Mutating a minibinder against a bacterial NlpC/P60 protein

The target was a bacterial NlpC/P60 domain-containing protein. Its site consisted largely of loops bearing aromatic and small polar side chains.

Target sequence: MGNLDVQLNARPPVQRSVNITSLGQEIVNYAKQLIGTPYVWGGTTPNGFDCSGFVQYVFNHCGVSLPRTSEAQAQVGSMINKPSLQAGDLVFFNTDGSAFSHVGIYVGNGEFISSTTSRGVQIRSLSDPYYWGSRFDRATNPGL

Starting binder, 65 residues: EKKKKMQKFFKKALKFYEKMLKKAEKNPKLYKKALELLYAFDAAPRMAAKEFKKNQKKMKKEFGL

In silico complex, binder last:
Amino acid sequence: MGNLDVQLNARPPVQRSVNITSLGQEIVNYAKQLIGTPYVWGGTTPNGFDCSGFVQYVFNHCGVSLPRTSEAQAQVGSMINKPSLQAGDLVFFNTDGSAFSHVGIYVGNGEFISSTTSRGVQIRSLSDPYYWGSRFDRATNPGL
Amino acid sequence: EKKKKMQKFFKKALKFYEKMLKKAEKNPKLYKKALELLYAFDAAPRMAAKEFKKNQKKMKKEFGL
Repeated sequence: MGNLDVQLNARPPVQRSVNITSLGQEIVNYAKQLIGTPYVWGGTTPNGFDCSGFVQYVFNHCGVSLPRTSEAQAQVGSMINKPSLQAGDLVFFNTDGSAFSHVGIYVGNGEFISSTTSRGVQIRSLSDPYYWGSRFDRATNPGL
Repeated sequence: EKKKKMQKFFKKALKFYEKMLKKAEKNPKLYKKALELLYAFDAAPRMAAKEFKKNQKKMKKEFGL
């Protein structure tokens, strides 16, 4: 029985996503295959990524073009409130002295994936109490 | 050249942050500070590299390195 839509029990809307891979979920699935890829400043390939190069590469693999820099990526698409995040949305962090200086991809369950210097591509929490939780700046849906 | 120098610096800085974490292992206040510094480096390595170079002596003293 499909989810959704015919939604027997009727309502807004949530039931069909279980059996259908959305483009956002396809982006997340591919991003997760790259966990551990090292960080390389200016990198845009699986030999090494910087943060926005990782996002650009994953999205391009799934047929979506994004600009090269995290600052430009922050301007693409529609702003998303944190409670409304869905898989594949972009999440941006403000570092000291620089807005939108780090970007990752929301993977669900309050978590995001991004390329970092210490462990390469890895997953962290949007509520991390040491750094990431207080540095979240905005999220965007890049037209998925 | 410039990218190679930057990558070599990242490796050096990460070794230093690892030492800070190990040294702070049983001191929750210092451990939190070491993680904040490491995660700032994860998020913005070029900006954090400038702060690292500026403050390395202070960090060594603070962490007993």

All structures, and all gains or losses in binding, were computed rather than measured. Each candidate was made from the template, meaning the best design so far. Target residues are labelled as such; all others are the binder's.

1. Glu36 to Tyr and Ala43 to Ile changed helix 2. Glu36 had touched target Tyr130, while Ala43 sat against target His102, Tyr131 and Trp132, its backbone hydrogen-bonded to the histidine. Versus the template, this candidate was predicted to be a far weaker binder. No reliable pose emerged; isoleucine may have overfilled the alanine's niche.

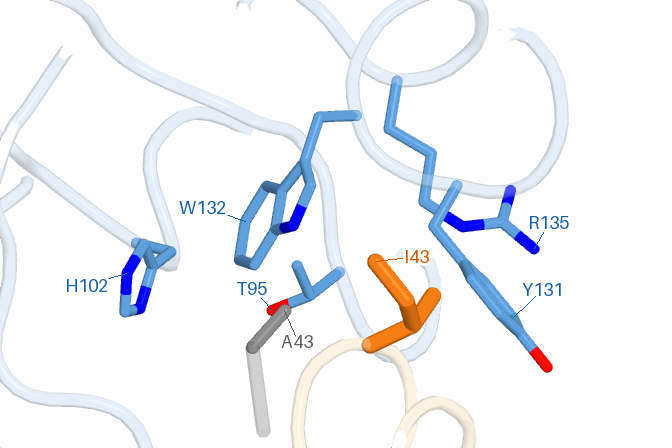
Ala43 to Ile (old side chain gray, new orange), with target Thr95, His102, Tyr131, Trp132 and Arg135 in blue. Throughout, dashed lines are the polar contacts of just the one model drawn; the text follows the consensus of the predictions, so the two can differ.

2. Leu35 to Tyr replaced a neighbour of target Tyr130, and Ala43 to Asp revisited the same niche. The pair greatly destabilized the modelled complex, leaving the binder's placement uncertain. Both replacements suggested that position 43 had little room, though neither was tested alone.

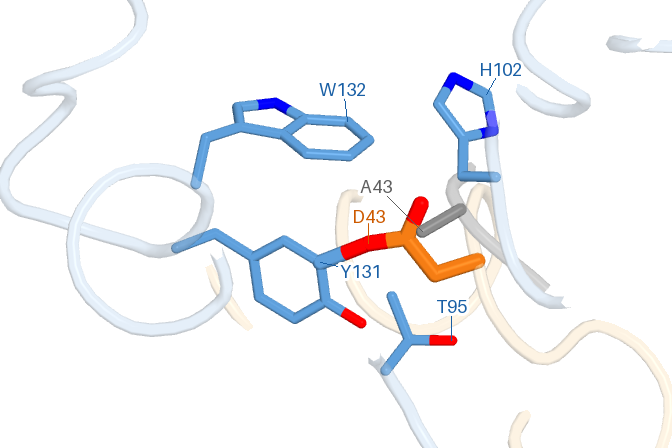
Ala43 to Asp, with target Thr95, His102, Tyr131 and Trp132.

3. Lys2 to Glu came with Phe41 to Leu. Lys2 had lacked a steady partner; Phe41 had met target Thr117 through packing and a backbone hydrogen bond. Predicted binding strength persisted, and the template was kept. Leucine lost the packing but retained the bond, which needs no particular side chain.

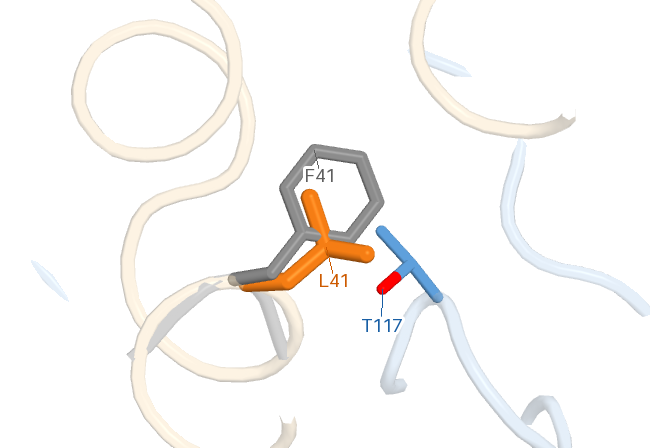
Phe41 to Leu, with target Thr117.

4. Phe10 to Trp altered a helix 1 contact with target Tyr39 and Trp41, and Lys32 to Ala shortened a helix 2 contact with target Tyr130. Computed binding was stronger, and this candidate became the template. Both positions kept their partners, and Trp10 also reached target Thr117. The broader ring may have helped, although its effect was not isolated.

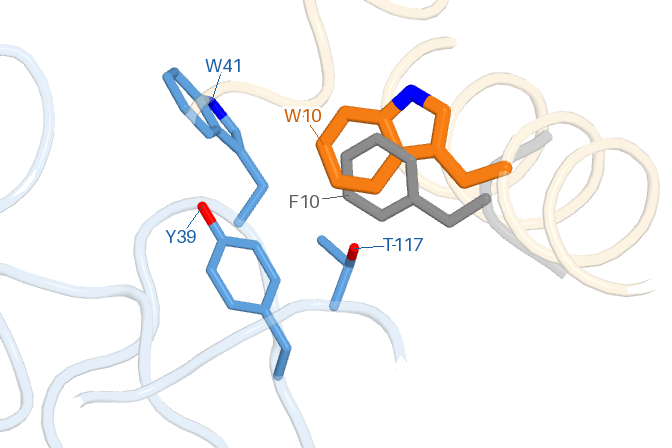
Phe10 to Trp, with target Tyr39, Trp41 and Thr117.

5. Leu14 to Thr was paired with Phe41 to Leu. Leu14, in helix 1, had rested on target Thr117 and Ser118; the Phe41 backbone had bonded to target Thr117. The predicted effect was favorable, and both mutations were carried forward. Thr14 kept only target Ser118, Leu41 grazed target Thr117, and Tyr31 gained contact with target Tyr130. A small polar residue at 14 perhaps suited this hydroxyl-rich loop.

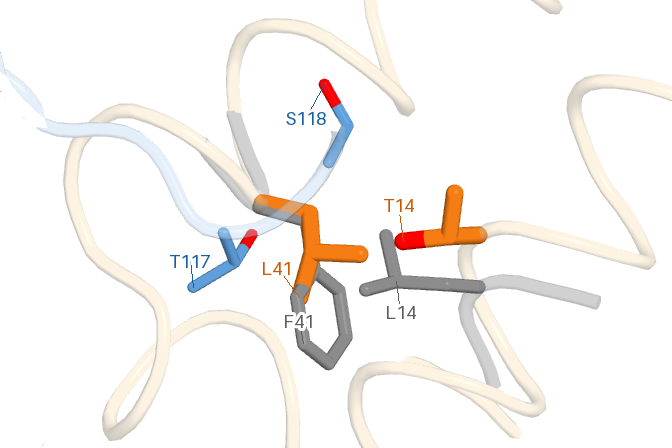
Leu14 to Thr and Phe41 to Leu, with target Thr117 and Ser118.

6. Tyr31 to Phe and Leu35 to Ala changed neighbours of target Tyr130, while Arg46 to Met changed a helix 3 contact with target Trp41. Versus the template, the candidate was expected to bind more weakly. Phe31 and Ala35 still reached their partner, but Met46 hardly did, and Gln7 lost its hydrogen bond to the target Trp41 backbone. A looser hold on that tryptophan was one plausible cause.

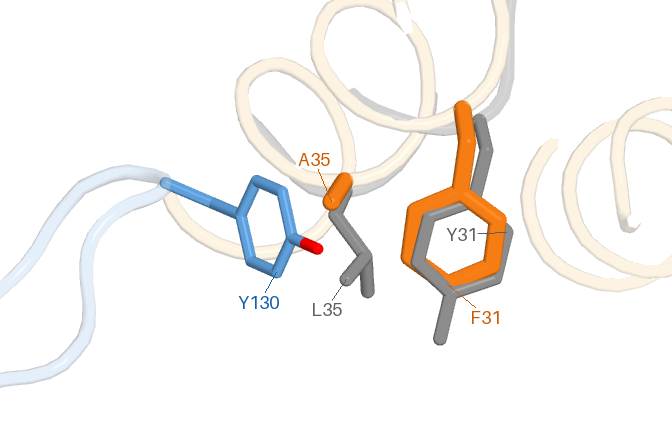
Tyr31 to Phe and Leu35 to Ala, with target Tyr130.

7. The mutations were Glu1 to Asp, Leu35 to Val and Met47 to Leu. Glu1 had made no lasting contact, Leu35 had touched target Tyr130, and Met47 had brushed target Asp96. The modelled complex was about as stable as before, so the template stayed. Val35 kept the contact and Leu47 skimmed target Thr95 and Gly97, consistent with conservative changes at the rim.

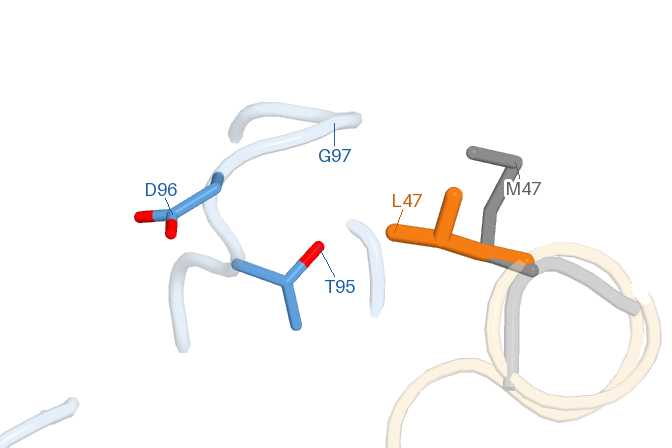
Met47 to Leu, with target Thr95, Asp96 and Gly97.

8. Glu1 to Asp, at the terminus, and Leu37 to Asp, in helix 2, replaced residues without steady target contacts. Predicted binding strength held, and neither was adopted. The aspartates also stayed off the interface, probably explaining the indifference.

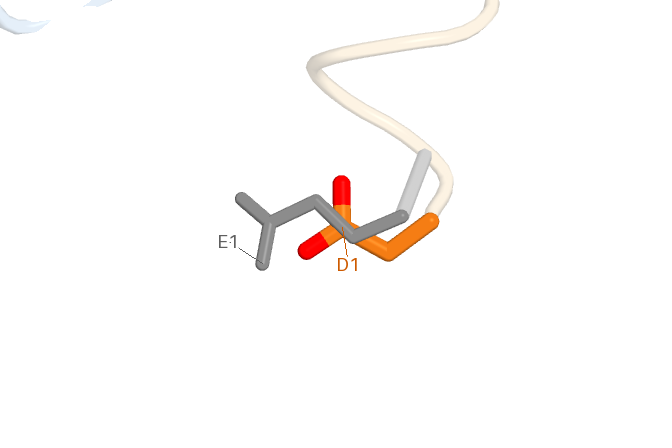
Glu1 to Asp, with no target residue near enough to draw.

9. Leu35 to Val, beside target Tyr130, accompanied Ala44 to Asn, in the loop touching target Thr95. Computed binding was weaker than in the template. Asn44 added a hydrogen bond to target Thr95, but Gln7 lost its bond to target Trp41, and Glu18 its salt bridge to target Arg119. Since Val35 had been tolerated earlier, the bulkier loop residue was the likelier cause.

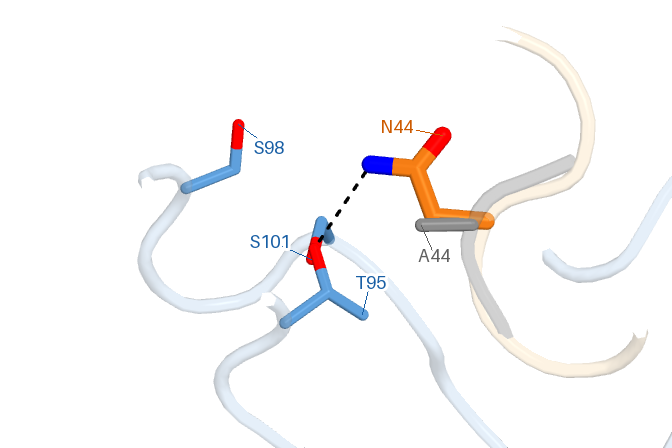
Ala44 to Asn, with target Thr95, Ser98 and Ser101.

10. Ala32 to Val enlarged a contact with target Tyr130, and Met47 to Arg replaced a faint one with target Asp96. The predicted effect was detrimental. Arg47 settled against target Asp96, but Tyr31 left target Tyr130 and Ala43 no longer packed against target His102. The larger side chains may have nudged helix 2 out of place.

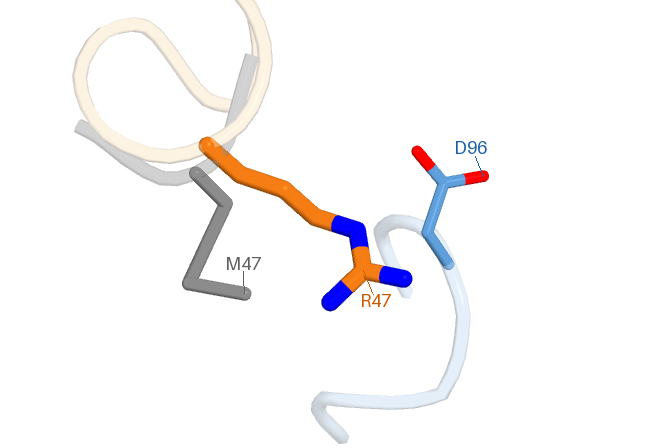
Met47 to Arg, with target Asp96.

11. Glu36 to Phe came with Tyr39 to Ile. Glu36 had grazed target Tyr130 and Tyr131, whereas binder Tyr39 had nestled among target Arg124, Asp128, Tyr130, Tyr131 and Trp132. Versus the template, this was predicted to be a much weaker binder. No dependable pose was found. Isoleucine probably could not replace the broad ring, though an aromatic at 36, also present in candidate 1, might have interfered.

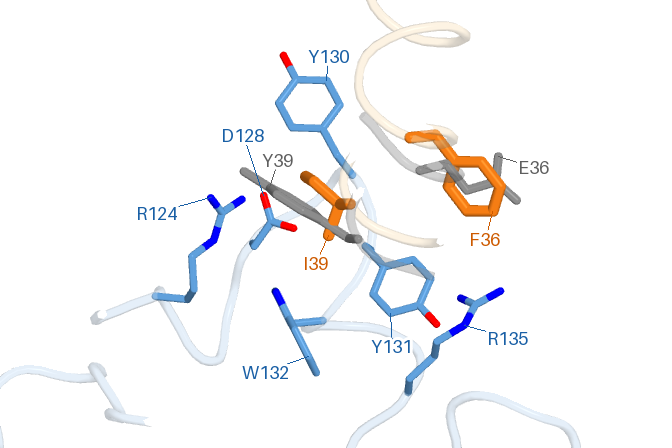
Tyr39 to Ile and Glu36 to Phe, with target Arg124, Asp128, Tyr130, Tyr131 and Trp132.

12. Trp10 to Phe, Ala44 to Ser and Lys53 to Arg were combined. Trp10 had spanned target Tyr39, Trp41 and Thr117, Ala44 had touched target Thr95, and Lys53 had lacked a stable partner. Modelled stability was essentially unchanged, and the template remained. Phe10 lost only target Trp41, and Ser44 kept its contact, suggesting that tryptophan was dispensable and serine small enough.

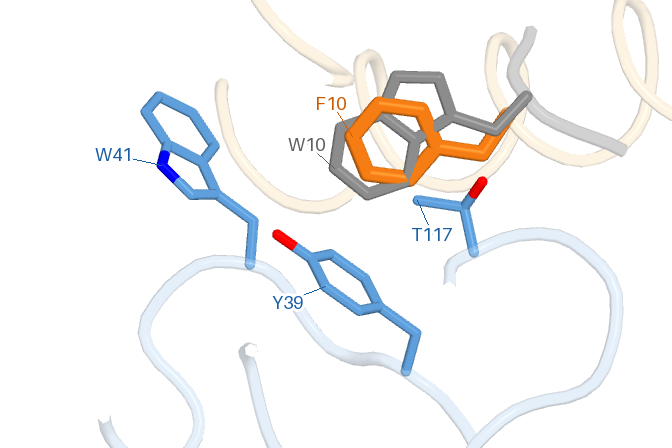
Trp10 to Phe, with target Tyr39, Trp41 and Thr117.

13. This candidate carried Gln7 to Phe, Leu38 to Phe and Asp42 to Glu. Gln7 had bonded to the target Trp41 backbone, Leu38 had touched target Ser118, and Asp42 had hydrogen-bonded to the backbones and side chains of target Thr117 and Ser118. Predicted binding strength shrank sharply. Glu42 rearranged that network and formed a salt bridge with target Arg124, while Phe7 gave up its bond and met target Pro38. The longer acid perhaps fitted the loop poorly, but either phenylalanine could have contributed.

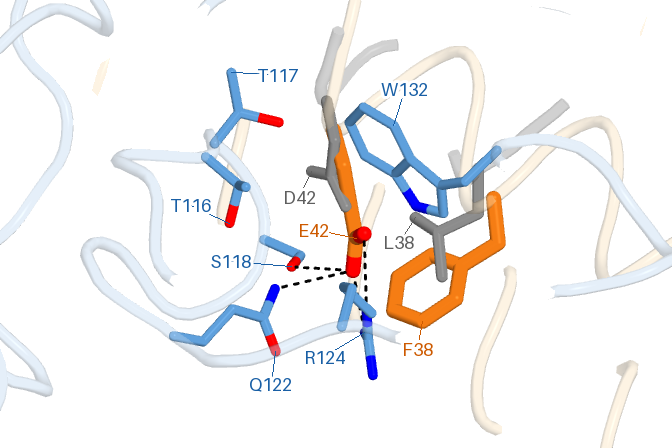
Asp42 to Glu and Leu38 to Phe, with target Thr116, Thr117, Ser118, Gln122, Arg124 and Trp132.

14. Lys3 to Arg and Leu35 to Ile changed contacts with target Trp41 and Tyr130, respectively. The computed association was weaker than in the template. Ile35 kept its partner, but Arg3 scarcely reached the tryptophan, and the Glu18 salt bridge disappeared. Lysine's chain may have lain better against the ring.

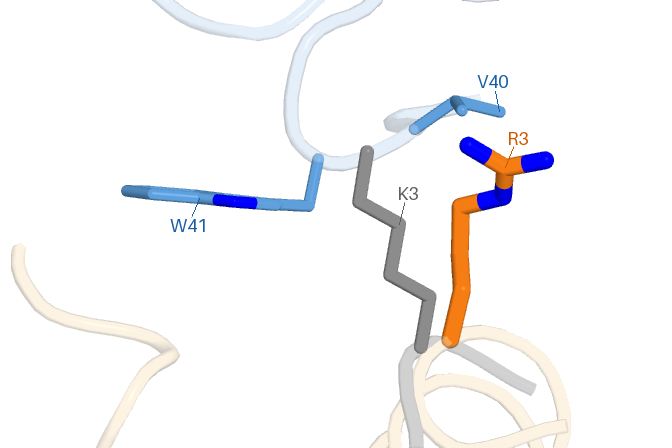
Lys3 to Arg, with target Val40 and Trp41.

15. Lys2 to Glu and Ala13 to Met, in helix 1, joined Leu35 to Val. Lys2 had brushed target Trp41, Ala13 had lacked steady contact, and Leu35 had rested on target Tyr130. The predicted effect was favorable, making this the template. Val35 kept its partner, while Glu2 and Met13 had none. Leu41 gained packing against target Thr117, but Asp42 lost its bond to that side chain and Glu18 its salt bridge. The contacts did not clearly explain the gain.

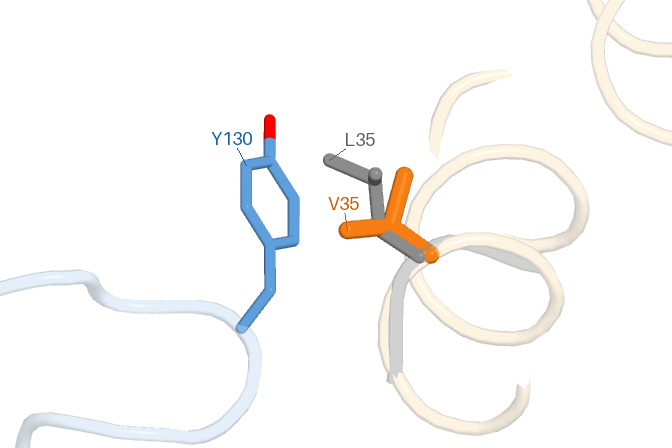
Leu35 to Val, with target Tyr130.

16. Asp42 to Glu altered the acid bonded to target Thr117 and Ser118, and Pro45 to Asn replaced a helix 3 contact with target Tyr39 and Thr117. Versus the template, the candidate was predicted to bind far more weakly, and it could not be placed reliably. Glutamate again seemed too long, although losing proline's rigidity might also have mattered.

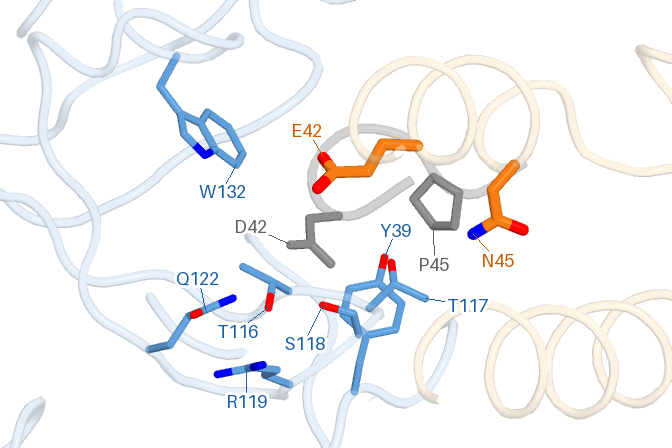
Asp42 to Glu and Pro45 to Asn laid onto the template's pose, with target Tyr39, Thr116, Thr117, Ser118 and Trp132.

Candidate 15 was the best design overall, predicted to bind far better than the start. It carried Lys2 to Glu, Phe10 to Trp, Ala13 to Met, Leu14 to Thr, Lys32 to Ala, Leu35 to Val and Phe41 to Leu.

Final sequence: EEKKKMQKFWKKMTKFYEKMLKKAEKNPKLYAKAVELLYALDAAPRMAAKEFKKNQKKMKKEFGL

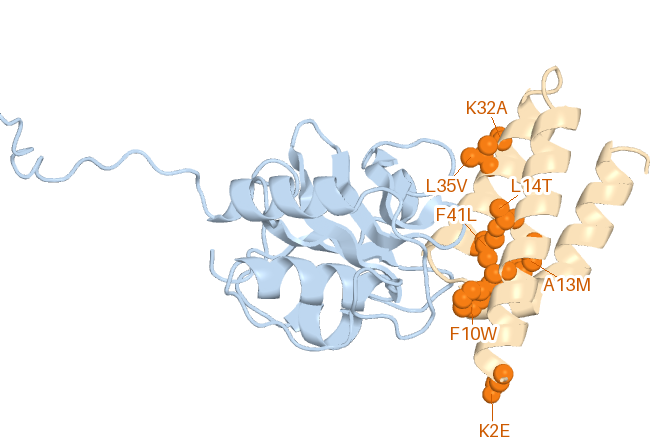
The final complex, with the target pale blue, the binder pale orange and side chains differing from the start as orange spheres.

Because mutations were never made singly, the preferences at each position were inferred. The predictions favored a core of binder Tyr39 spread across the target's aromatic cluster, a short acid at 42 bonding to the target Thr117 and Ser118 loop, a tiny Ala43, a small residue at 44, and Pro45. Around target Tyr39 and Trp41, they favored an aromatic at 10 alongside Lys3, Met6, Gln7 and Arg46. Modest side chains suited the edges: Thr14 by target Ser118, and Ala32 and Val35 by target Tyr130. The predictions went against enlarging 42 or 43, removing the ring at 39, adding one at 36, or gaining new polar contacts at the expense of the existing fit.